# Fitting a minibinder to an acidic surface of an ADF-H domain

A surface rich in aspartate and glutamate poses an awkward chemical problem. Its carboxylates are already well served by water, and a binder must repay the cost of displacing that water with well-placed partners. The target here, an ADF-H domain-containing protein from Saccharomycetales, presented such a surface across its helices and loops.

Target sequence: MSLYTFADTTRQTINKFRFASARAKNPQALILKIAKTDQVISIDPFDDDTLIISSIDDLRETLPENAPRLVLLSYPHVLPDGRLTAPYVMLYFRPPTASQTLLMSYAGAVELIRNESNVSRVIEFEDEDDLDDIEALLF

The starting design was a 69-residue minibinder with two helices: MSLEFRIRITKRKIQSLEEHLKELYEEAAKYDDGDDSEAGKKRRAAFENARLLLESALKKKQRKLERLQ

In silico complex, binder last:
Amino acid sequence: MSLYTFADTTRQTINKFRFASARAKNPQALILKIAKTDQVISIDPFDDDTLIISSIDDLRETLPENAPRLVLLSYPHVLPDGRLTAPYVMLYFRPPTASQTLLMSYAGAVELIRNESNVSRVIEFEDEDDLDDIEALLF
Amino acid sequence: MSLEFRIRITKRKIQSLEEHLKELYEEAAKYDDGDDSEAGKKRRAAFENARLLLESALKKKQRKLERLQ
């Protein structure tokens, strides 16, 4: 039995994000956070009115400095042969400045959220500046 | 994201790192620096590692702020 729960509408938002992001021509990211006190999984919104982050640069700037996050990412890109593809992955941001308690909490939720979001891969990274070369992470 | 917003976020990240460093030093001040037990040695090593990581992250964000301004 999982010790985690999803906040109201979070699972619906994850499902909607999967379909909407598949139709986008630019990167789409949804940040998930886990409450320290009760292990509730919720959306970490881009701003008051916007849940979805629409560029890798904005994702890099939005990530917290000393806390982990789980990020659902759809990354449209054109292959060398001209085909359009859009990997749908989870990024597990685990900065070394984050507390060990938070890191354990997020690590424990990875498989649950992977199953809920149906991402193809989970990719760990420790430095938000690794996103400057996101394709090296993805390919 | 506007330049003004990027500057504001970067300043907030710097403040968070500075607060974390302050808390780290305040916690370390509660213990005897001369404690040569294994617990004392481990505590000092953990402090030094945390300090180096936070100072490196802080310096990186300070340089980013200079470039934005």

All structures and outcomes were computed, with effects on binding inferred from how the modelled complexes were rated, and nothing was measured. Each variant was built on the working design, meaning the best design up to that point, and compared with it. Substitutions always refer to the binder. The starting design could not be placed on the target with confidence.

## L53F

The interaction made by the L53F variant lost predicted strength against the starting design. The substitution put an aromatic ring in place of a leucine in helix 2. Neither design had a dependable placement, so contacts could not explain the loss, and leucine stayed.

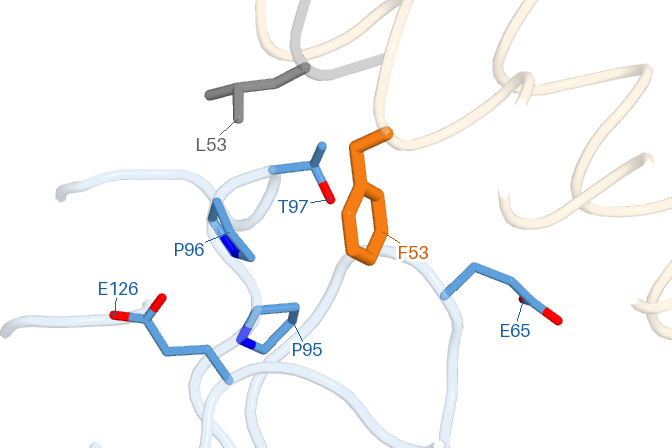
L53F near target E65, P95, P96, T97 and E126, with the old side chain gray, the new one orange and target residues blue. These views use one predicted model apiece and draw its polar contacts as dashes; a bond that most other predictions lack is treated as absent in the text.

## K60R

In the K60R variant, the modelled interaction was weakened. Arginine kept the positive charge at this helix 2 position but spread it over a broader, flat group. The binding mode remained uncertain with either residue, leaving the cause unknown. Lysine was retained.

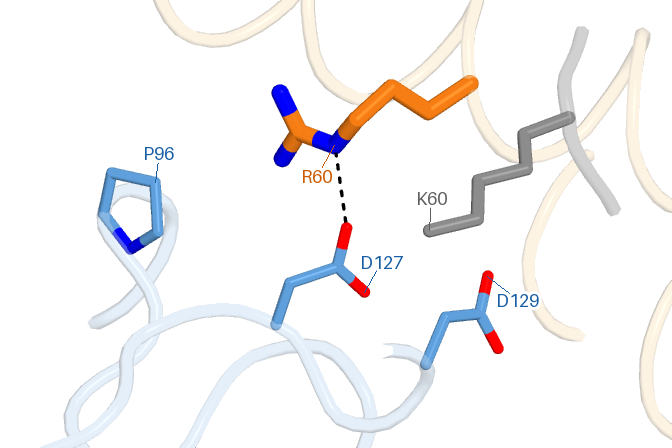
K60R with target P96, D127 and D129.

## H20D

H20D was likely a better binder than the starting design. The binder now took up a defined position, with D20 in helix 1 hydrogen-bonded to N66 in a target loop. Adding negative charge against an acidic target may seem odd, but the immediate partner was a neutral amide, which can donate a hydrogen bond to a carboxylate. That pairing may have helped locate the helix. This variant became the working design.

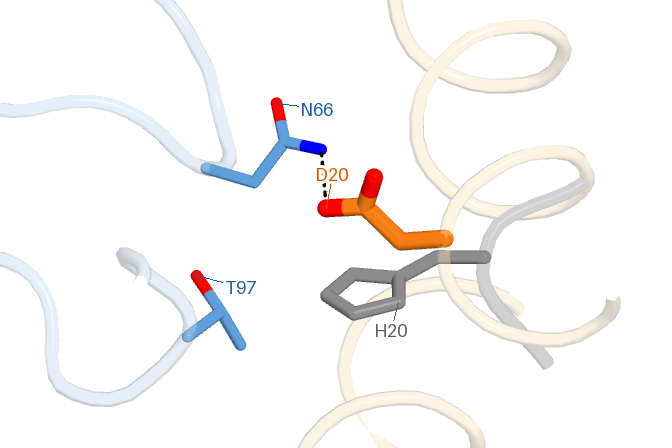
H20D with target N66 and T97.

## L17M

L17M strengthened the predicted interaction. Both leucine and the more flexible methionine lay against target E65 and N66 from helix 1. Elsewhere, binder K13 gained a salt bridge to target E65, while binder K60 and K61 lost theirs to target D127 and E128, respectively. This mixed exchange offered no clear reason for the gain. M17 was carried forward.

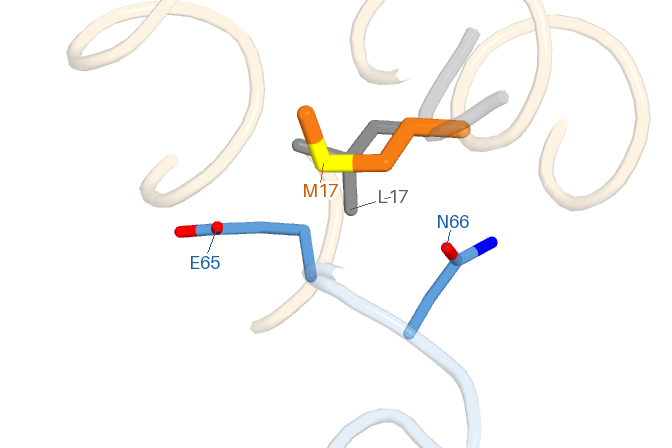
L17M with target E65 and N66.

## S16H

The S16H variant lost a great deal of predicted strength against the working design. S16, in helix 1, had made both backbone and side-chain hydrogen bonds with target N66. With histidine, the binder could no longer be placed reliably. Such a close approach probably suited a small hydroxyl and left little room for an imidazole ring. Serine stayed.

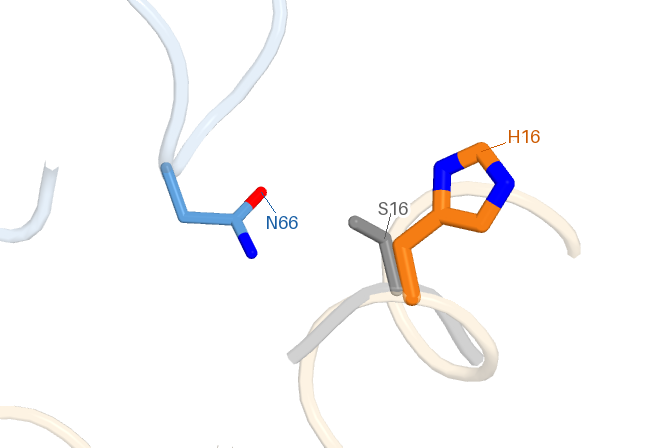
S16H beside target N66, with the variant laid onto the earlier design's pose.

## M1Y and L54M

With M1Y and L54M together, the modelled interaction was greatly weakened. M1, in the N-terminal loop, had nestled against target F46, D58 and E61, while L54 in helix 2 had rested on target T97. The variant had no trustworthy binding mode. Either the stiffer tyrosine or the unbranched methionine could have spoiled the fit, and neither was kept.

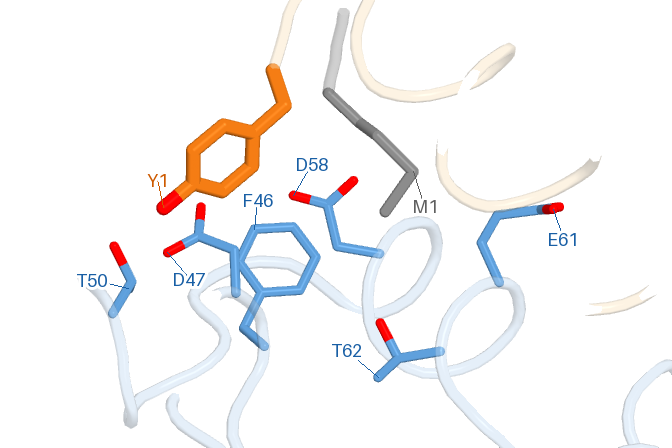
M1Y with target F46, D47, T50, D58, E61 and T62.

## R12S

R12S was likely a far poorer binder than the working design. R12, in helix 1, had made no persistent target contact, yet the model lost its defined placement with serine. The contacts did not explain this. Arginine may have supplied longer-range attraction to the acidic surface, or supported the helix better than serine could. It was retained.

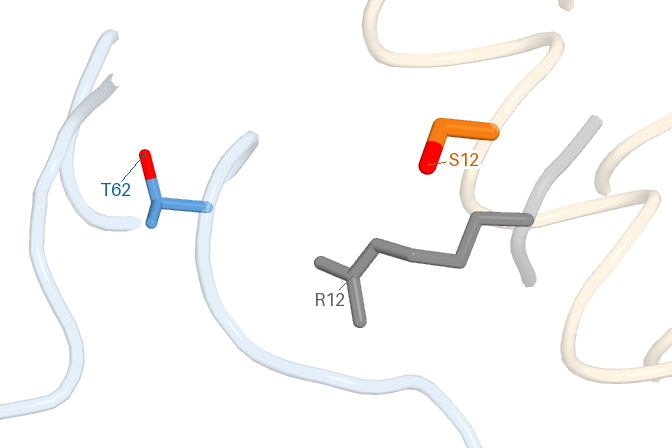
R12S near target T62.

## D20F and K60Y

Combining D20F with K60Y sharply weakened the predicted interaction. Binder D20 had hydrogen-bonded to target N66, and binder K60 had formed a salt bridge with target D129. Phenylalanine could not reproduce that hydrogen bond, tyrosine lacked the charge, and the arrangement of the complex became uncertain. The two effects could not be separated, and both substitutions were discarded.

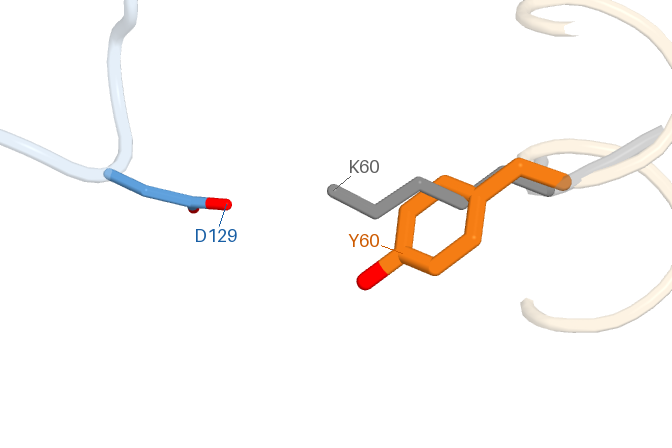
K60Y beside target D129, with the variant laid onto the earlier design's pose.

## F5R and K61M

The variant carrying F5R and K61M gained predicted strength over the working design. In helix 1, R5 kept the phenylalanine's contact with target F46 and D47 and added a hydrogen bond to the F46 backbone. Arginine can do both because it has a hydrocarbon stem and a polar tip. In helix 2, M61 still leaned on target E65 but gave up the lysine's salt bridge to it. Meanwhile, binder K60 gained a bridge to target E128. Neither substitution could be credited alone, and both entered the working design.

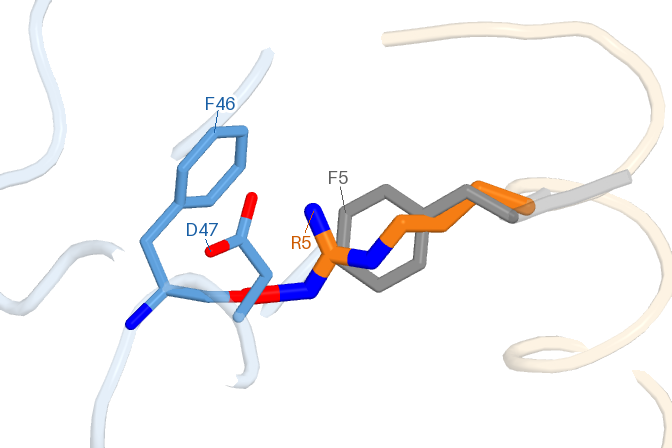
F5R with target F46 and D47.

## K13L

In the K13L variant, the computed interaction was much weaker. K13, in helix 1, had hydrogen-bonded to the backbone of target E61 and L63, and had lain along target E65 while forming a salt bridge with it. Leucine touched only target P64, and the binder shifted.

New contacts appeared between binder R8 and target D47, binder I9 and target F46, and binder K60 and target E65. However, binder R5 and S16 lost their hydrogen bonds to target F46 and N66. The lysine's ammonium group had apparently held the helix in register, so K13 stayed.

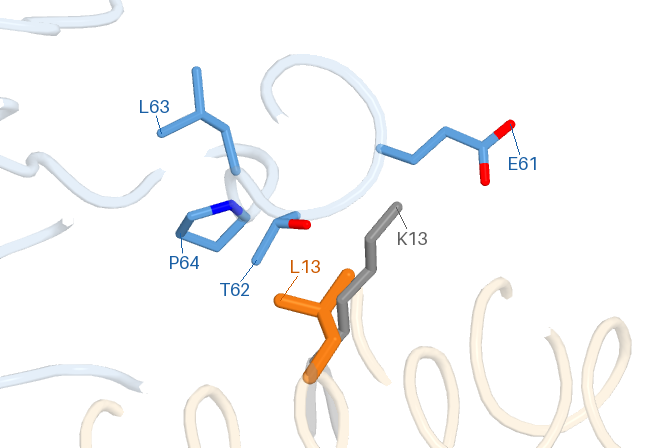
K13L with target E61, T62, L63 and P64, with the old binder laid onto the new pose.

## M61W

M61W was likely a poorer binder than the working design. Tryptophan kept the contact with target E65 and added a hydrogen bond to it, and binder A57 also came against that glutamate. Binder K13, however, lost both its packing and its salt bridge there. The bulky indole may have rearranged the contacts around E65 at a cost that its hydrogen bond did not repay. Methionine was retained.

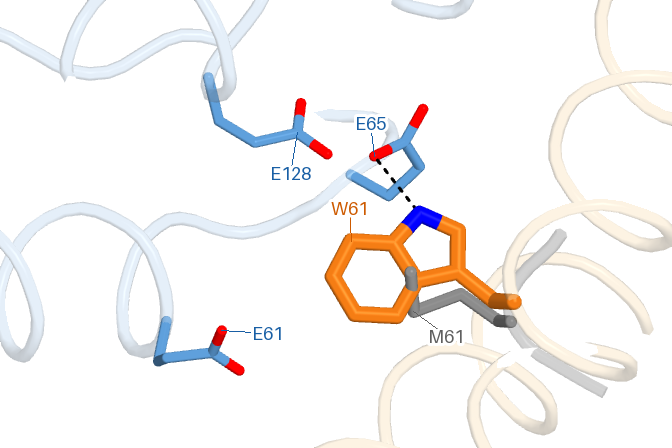
M61W with target E61, E65 and E128.

## L54P

L54P severely weakened the predicted interaction. Leucine had sat against target T97, whereas the proline variant found no reliable placement. Proline lacks the backbone NH needed for helical hydrogen bonding, so distortion of helix 2 may have mattered as much as the lost contact. L54 stayed.

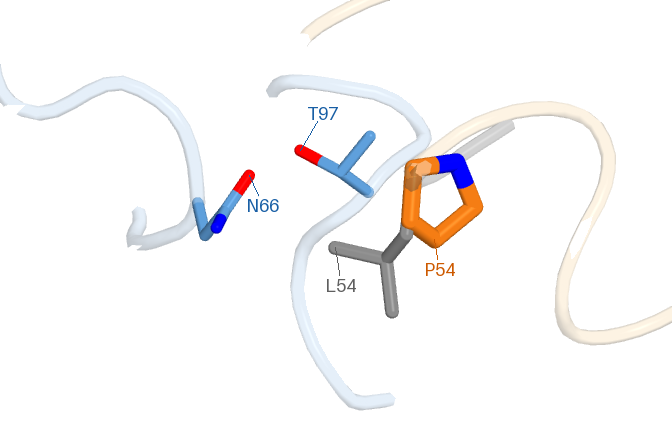
L54P with target N66 and T97.

## M17L

The M17L variant gained predicted strength over the working design. This reversed an earlier substitution, now with R5 and M61 present. Leucine covered target E65 and N66 as methionine had. Binder M1 gained a backbone hydrogen bond with target D58, while binder K13 lost its salt bridge to target E65.

Each direction of the swap had now been favored once, so the preference probably depended on the surrounding sequence, although the contacts did not show how. L17 was carried forward.

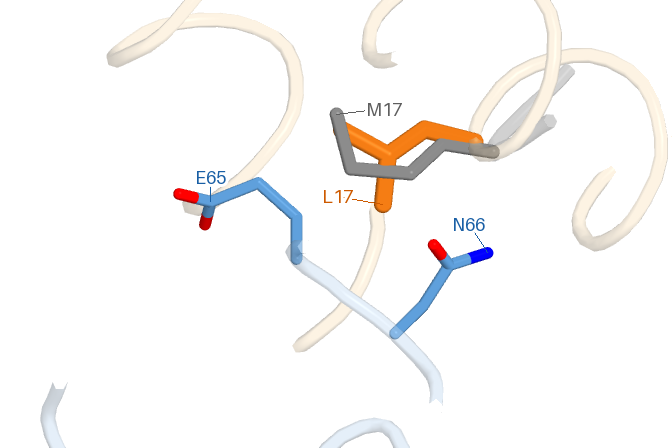
M17L with target E65 and N66.

## K41R and E66A

With K41R and E66A, the modelled interaction was essentially preserved. Both positions lay in binder helix 2, and neither engaged the target consistently before or after, which probably explained the tolerance. The working design was left unchanged.

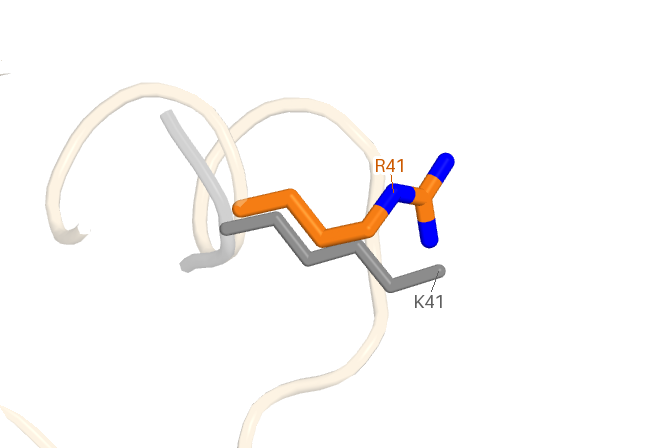
K41R, with no target residue close enough to be drawn.

## K13V

K13V was likely a much poorer binder than the working design. Lysine had still been hydrogen-bonded to the backbone of target E61 and L63 and had lain against target E65. With valine, the binder's position became uncertain. Like leucine, valine had no side-chain donor, and lysine was valuable here even without its salt bridge. Both observations pointed to the hydrogen bonds as its likely main contribution. K13 was kept.

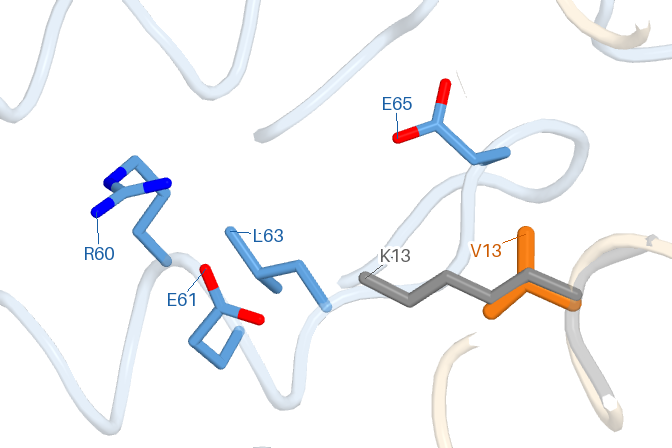
K13V with target R60, E61, L63 and E65, with the variant laid onto the earlier design's pose.

## D33P

D33P left the predicted interaction about where it was. Neither residue at this binder loop position made lasting target contact, and binder R5 lost its packing against target D47 with little apparent cost. A loop can often accommodate proline more easily than a helix can. The substitution was not adopted.

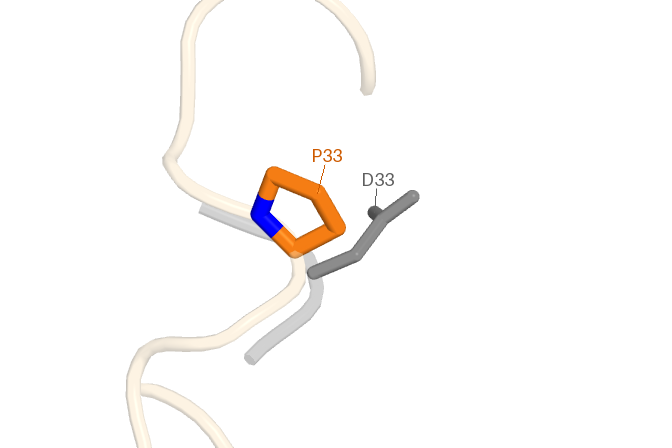
D33P, with no target residue near enough to appear.

## Y25A and E26A

The variant carrying Y25A and E26A kept roughly the predicted strength of the working design. These helix 1 positions had no stable target contacts in either form, and alanine suits a helix, so little was presumably disturbed. Neither substitution was carried forward.

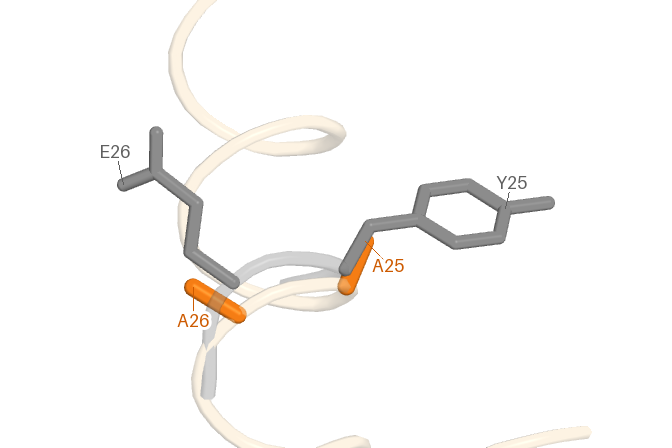
Y25A and E26A, with no target residue within drawing range.

## The final design

The best design overall came from the M17L variant and differed from the start by F5R, H20D and K61M. It had a confidently modelled interface and was predicted to bind far better than the starting design.

Final sequence: MSLERRIRITKRKIQSLEEDLKELYEEAAKYDDGDDSEAGKKRRAAFENARLLLESALKKMQRKLERLQ

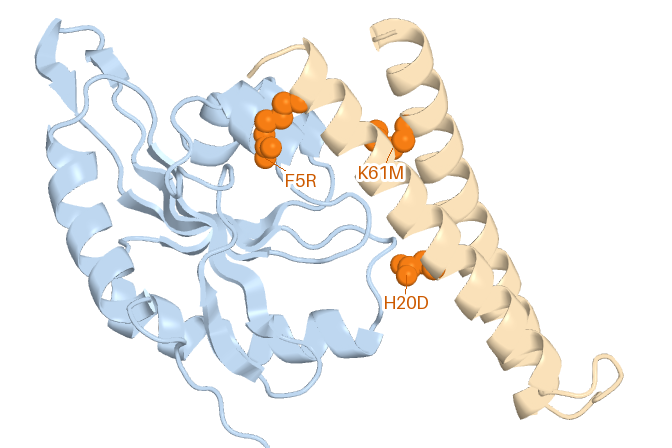
The whole final complex, with the target pale blue, the binder pale orange and side chains that differ from the start as orange spheres.

## What this target wants from a binder

The predictions favored precise hydrogen bonding from helix 1. Position 13 called for a long, positively charged donor, lysine, reaching the backbone of target E61 and L63. Target N66 was best served by a small serine at 16 and an aspartate at 20, with leucine or methionine at 17 covering target E65 and N66.

Positive charge complemented the surrounding surface. In the final model, binder R6 paired with target D57, and binder K60 with target D127, E128 and D129. Binder K64 paired with target E61, though it also lay close to the like-charged target R60. Binder R5 combined packing with a hydrogen bond at target F46, and arginine was preferred to serine at 12 despite making no steady contact.

Aliphatic side chains completed the modelled interface, with binder M1 against target F46, D58 and E61, binder L53 and L54 against target P96 and T97, and binder M61 against target E65.

The predictions argued against aliphatic residues at 13, proline at 54, and bulky rings at 16 or 61. Phenylalanine at 53 and arginine at 60 were also disfavored, though only before the binder had a defined placement. Positions 25, 26, 33, 41 and 66 tolerated the substitutions tried, with no predicted gain.